Designing an antibody against a DUF448 domain-containing protein

One helical arginine stood out in this site on a DUF448 domain-containing protein from Actinomycetes: both chains of the starting antibody Fv reached it. All structures and binding outcomes described here were computed, not measured.

Target sequence: MAGPSPHRPERTCIGCRETAPRDQLMRLVREPAPDGTAPQIRLDPRKVAPGRGAWLHPDASCLDLALRRGGLARSFRGAVRTDQLLGDLEAFEPTIQWK

Starting antibody: VH: QVQLQQSGPRLVRPSQTLSLTCAISGDSVSNSAAAWSWIRQSPSRGLEWLGRTLYAARWRNDYAVSVKSRITVNPDTSRNQFTLQLNSVTPEDTALYYCARLNFVTDSFDIWGQGTLVTVSS VL: QSALTQPASVSGSPGQSITISCTGTSSDVLDYDLISWYQQHPDKAPKVLLYEVSKRASGVSSRFSGSKSGNTASLTISGLQAEDQADYHCSSLGVNDSQVFGGGTKLTVL

HC and LC mark the antibody's heavy and light chains, each numbered sequentially; residues without a chain label belong to the target. That arginine, Arg68, formed a salt bridge with LC Asp97 and accepted a backbone hydrogen bond from HC Arg52. Nearby, HC Arg60 paired with Asp64, and HC Phe104 lay against Arg69 and Gly70.

1. HC L54Y left predicted affinity about the same, so the starting design remained the current lead. In CDR-H2, leucine had only grazed Leu67 and Arg68, whereas tyrosine rested against Arg68 and Arg69 and hydrogen-bonded to the latter's backbone. Losses elsewhere, including the HC Arg52 hydrogen bond, may have offset these gains.

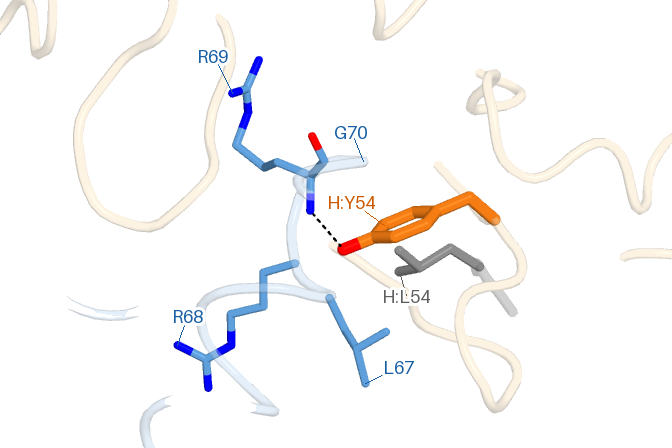
HC L54Y beside Leu67, Arg68, Arg69 and Gly70, with the old side chain gray, the new one orange and target residues blue. Dashes in these pictures mark polar contacts in a single prediction; the text goes by what most predictions agree on, which may be fewer bonds.

2. HC Y55K with HC R58E made a far poorer predicted binder. The tyrosine had contacted Asp83, and the arginine had hydrogen-bonded to the Lys99 backbone. The variant could not be placed reliably, and neither mutation could be blamed separately.

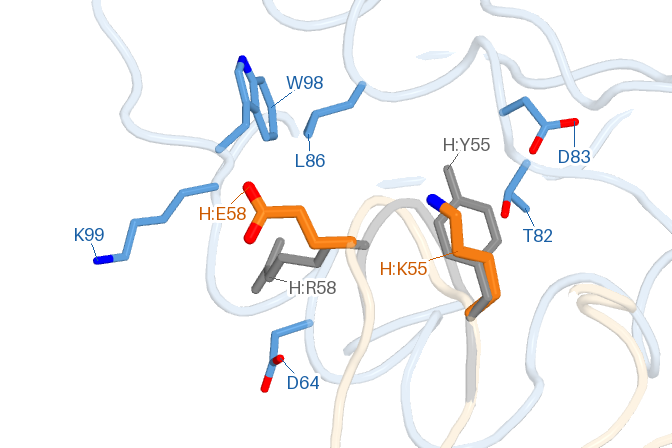
HC Y55K and R58E, overlaid on the earlier pose, near Asp83 and Lys99.

3. With LC L30N, computed binding went down. This CDR-L1 leucine had brushed Arg69, while asparagine made no lasting contact. So small a change at the interface did not clearly explain the decline.

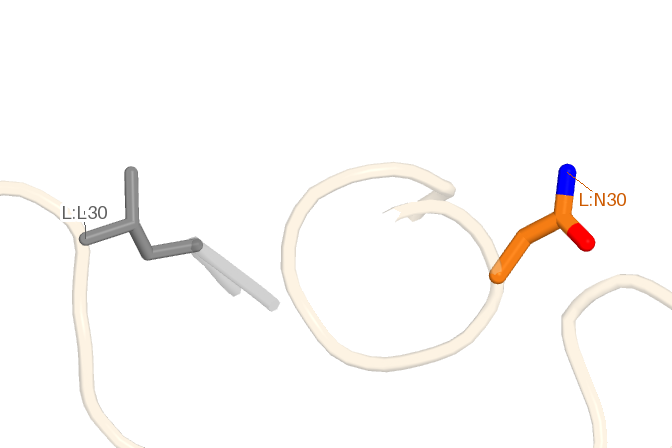
LC L30N, with the old binder overlaid on the new pose and no target residue near enough to draw.

4. The predicted effect of HC F104S plus LC L34E was strongly negative, and no dependable pose emerged. Serine removed the CDR-H3 ring that had covered Arg69 and Gly70, a plausible cause. LC Leu34 had lacked steady target contact, but its replacement could also have mattered.

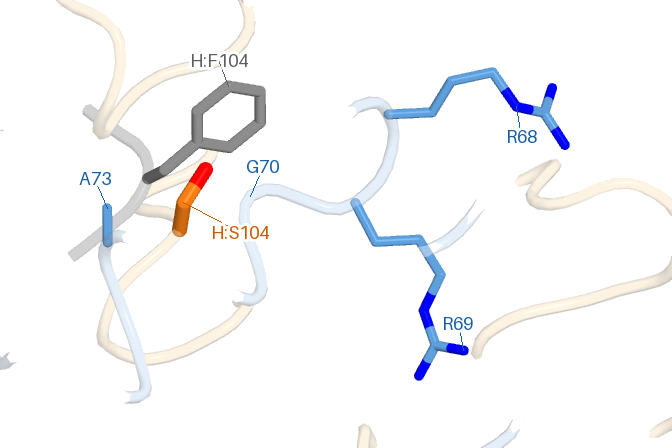
HC F104S beside Arg68, Arg69, Gly70 and Ala73.

5. HC L54Y, Y55M and A57Y together raised predicted affinity, and this design became the current lead. HC Tyr57 kept alanine's backbone hydrogen bond to Thr82, added one to the Trp98 backbone, and nestled against Leu63, Leu67, Leu85 and Leu86. HC Tyr54 bonded to the Arg69 backbone, while HC Met55 gave up the Asp83 contact. Covering the hydrophobic leucines may have helped, though only HC L54Y had been tested alone, with little effect.

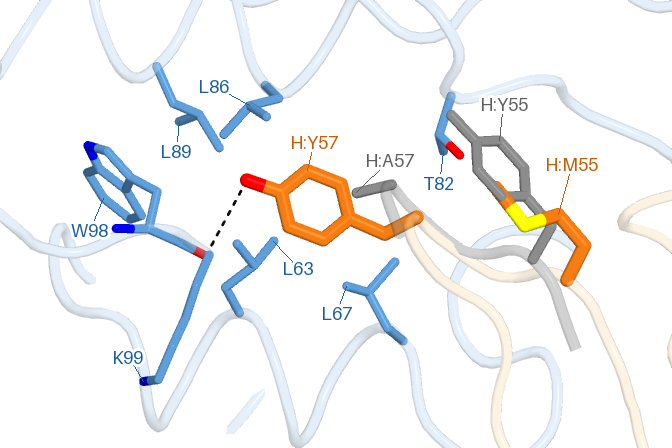
HC A57Y and Y55M near Leu63, Leu67, Thr82, Leu86 and Trp98.

6. After HC A56V and Y57D, computed binding went up, and both were carried forward. HC Val56 touched Leu67 more lightly than alanine had, and HC Asp57 retained only Leu67 among tyrosine's partners. Meanwhile, HC Tyr54 and HC Arg60 settled against Arg68. These contacts did not readily explain the gain, but the broad leucine contact was evidently dispensable.

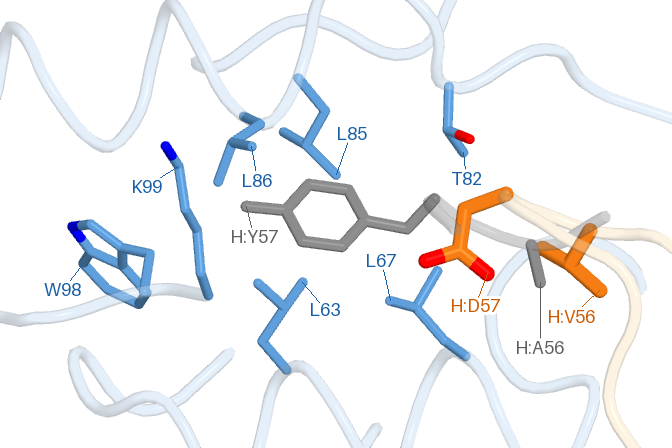
HC Y57D and A56V near Leu63, Leu67, Thr82, Leu85 and Leu86.

7. Combining HC N31D, Y54R and F104I sent predicted affinity sharply down, leaving no trustworthy pose. The asparagine had only skimmed Ala79, but the tyrosine had held Arg68 and the phenylalanine had covered Arg69 and Gly70. Losing both rings while adding positive charge beside target arginines may have been responsible.

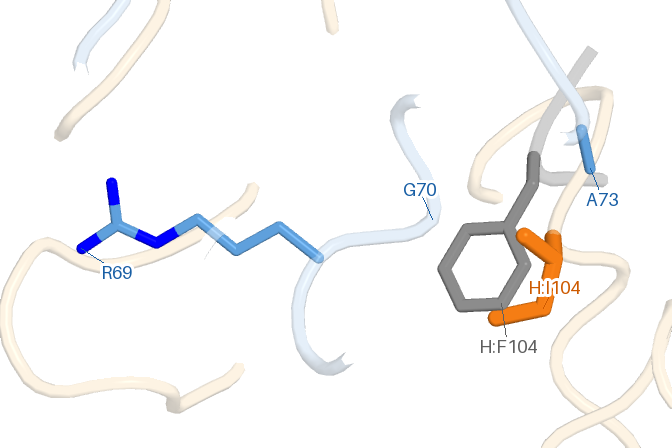
HC F104I beside Arg69, Gly70 and Ala73.

8. HC V105D gave a much poorer predicted binder, whose position on the target was uncertain. Valine had leaned against Arg77. Although aspartate might seem a natural partner for arginine, this spot probably favored nonpolar contact with the side chain's hydrocarbon stem.

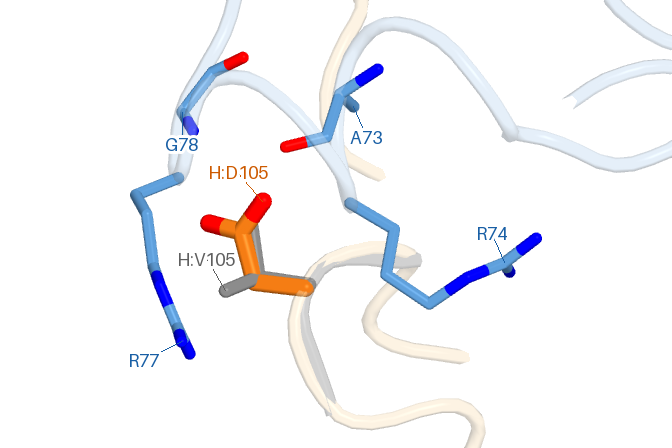
HC V105D, overlaid on the earlier pose, near Ala73, Arg74, Arg77 and Gly78.

9. With HC S32G, computed binding was essentially unchanged, and the current lead stayed. The CDR-H1 serine had hydrogen-bonded to the Val80 backbone, while glycine merely brushed Ala73 and Ala79. That bond apparently contributed little overall.

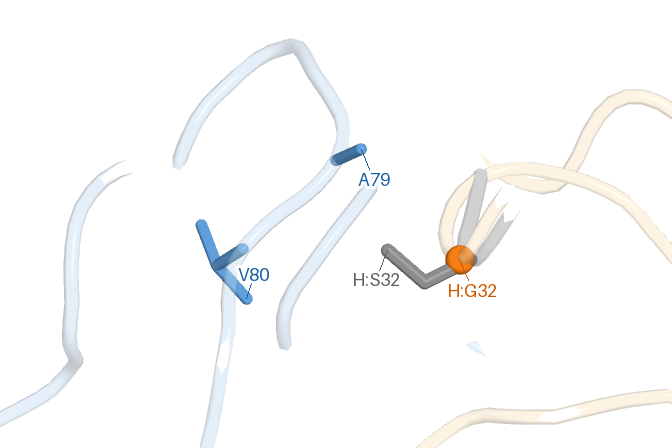
HC S32G beside Ala79 and Val80.

10. HC A33G, R52N and D57L had a large negative predicted effect. Glycine lost alanine's contact with Ala79, and asparagine lost arginine's hydrogen bond to the Arg68 backbone. Leucine kept the Leu67 contact and added Thr82. The losses may have outweighed this addition, but no mutation was isolated.

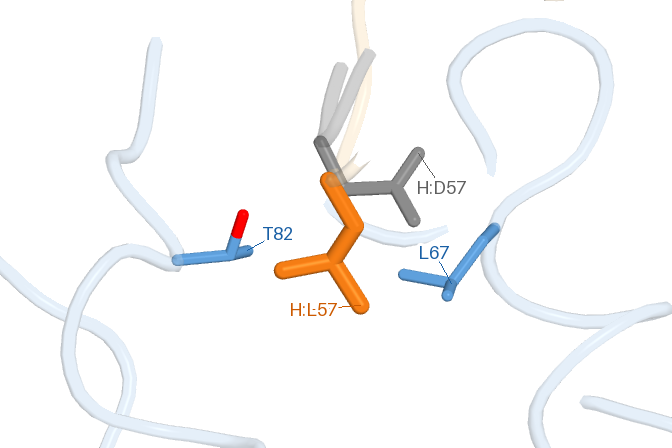
HC D57L beside Leu67 and Thr82.

11. HC D107M produced a better predicted binder, which became the current lead. Aspartate had formed a salt bridge with Arg74; methionine only grazed Arg69 and Arg74, while the HC Val105 backbone gained a hydrogen bond to Arg74. Charged groups pay to shed water, so the exchange may have been favorable despite the lost bridge.

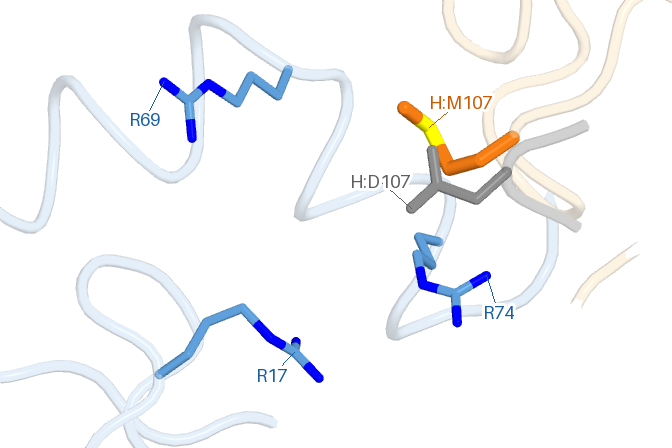
HC D107M near Arg17, Arg69 and Arg74.

12. With LC L93E, predicted affinity rose, and the mutation joined the current lead. The CDR-L3 leucine had no persistent target contact, whereas glutamate formed a salt bridge with Arg17 on a target strand. This added charge pairing was the likely benefit.

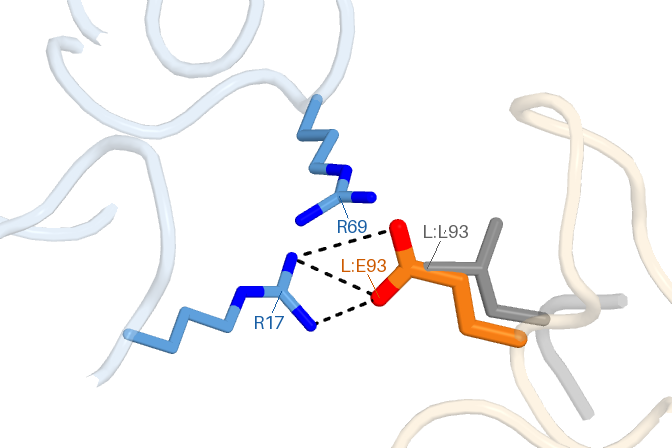
LC L93E near Arg17 and Arg69.

13. When HC R52D, F104L and T106Q were combined, computed binding went far down. Aspartate lost the bond to the Arg68 backbone, leucine reached Gly70 but not Arg69, and glutamine lost threonine's faint touch on Arg74. The HC Tyr54 hydrogen bond and some LC packing also disappeared, suggesting a general loosening around Arg68 and Arg69.

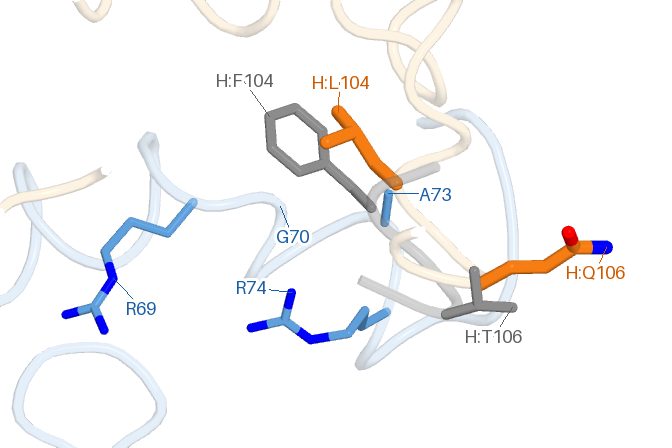
HC F104L and T106Q near Arg69, Gly70, Ala73 and Arg74.

14. HC V105D, now made in the updated lead, caused a steep fall in predicted affinity. Valine had both rested against Arg77 and bonded through its backbone to Arg74. Aspartate again yielded no reliable pose, supporting the inference that negative charge was unsuitable here.

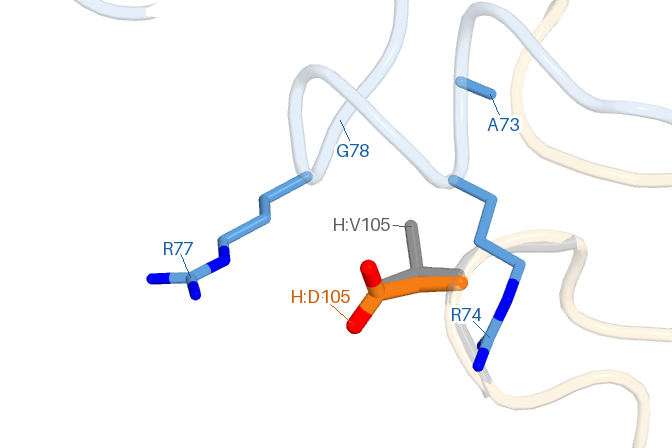
HC V105D, superimposed on the earlier pose, beside Ala73, Arg74, Arg77 and Gly78.

15. HC V56I, HC D57I and LC L30F made a far poorer predicted binder. Both isoleucines touched Leu67, and the backbone hydrogen bond to Thr82 shifted from HC position 56 to 57. Phenylalanine contacted Arg69 as leucine had, while LC Asp97 stopped packing against Arg68. These modest changes did not explain so large a drop.

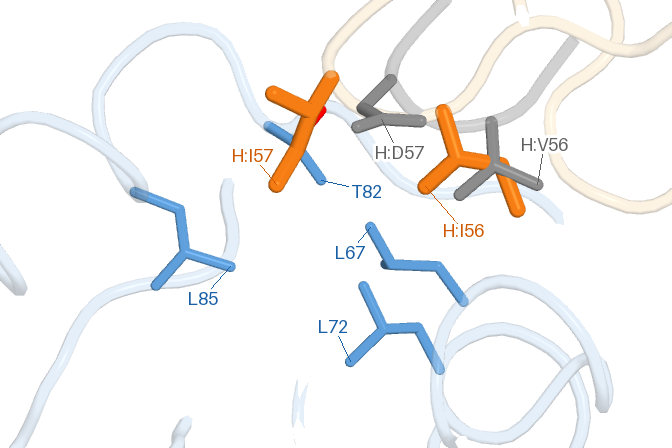
HC D57I and V56I near Leu67, Leu72, Thr82 and Leu85.

Design 12 was the best overall, a far better predicted binder than the start. It carried HC L54Y, Y55M, A56V, A57D and D107M, plus LC L93E.

Final antibody: VH: QVQLQQSGPRLVRPSQTLSLTCAISGDSVSNSAAAWSWIRQSPSRGLEWLGRTYMVDRWRNDYAVSVKSRITVNPDTSRNQFTLQLNSVTPEDTALYYCARLNFVTMSFDIWGQGTLVTVSS VL: QSALTQPASVSGSPGQSITISCTGTSSDVLDYDLISWYQQHPDKAPKVLLYEVSKRASGVSSRFSGSKSGNTASLTISGLQAEDQADYHCSSEGVNDSQVFGGGTKLTVL

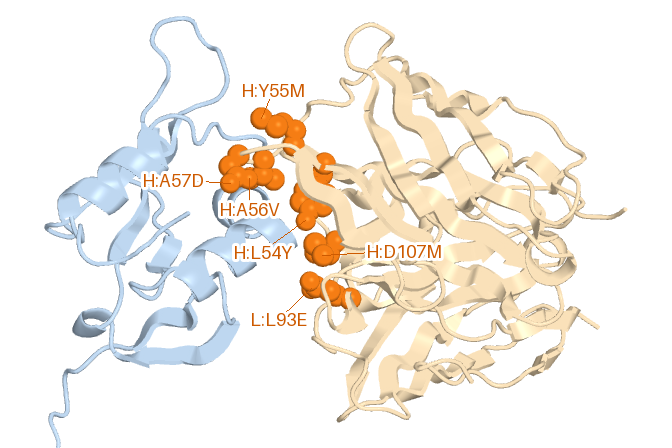
The final complex, with the target pale blue, the binder pale orange and side chains that differ from the start as orange spheres.

For this arginine-rich site, the predictions favored acidic LC side chains: LC Asp31 and LC Glu93 at Arg17, LC Glu52 at Arg74, and LC Asp97 at Arg68 and Arg69. Favored designs also placed aromatic HC Tyr54 and HC Phe104 against the stretch from Arg68 to Gly70, with HC Arg52 bonding to the Arg68 backbone and HC Arg60 pairing with Asp64, although their individual importance was not established.

Single mutations supported nonpolar residues at LC Leu30, HC Val105 and HC Met107. The predictions therefore argued against adding acids indiscriminately, especially aspartate at HC 105. They also disfavored every combination that replaced HC Phe104 or HC Arg52, or put leucine or isoleucine at HC 57.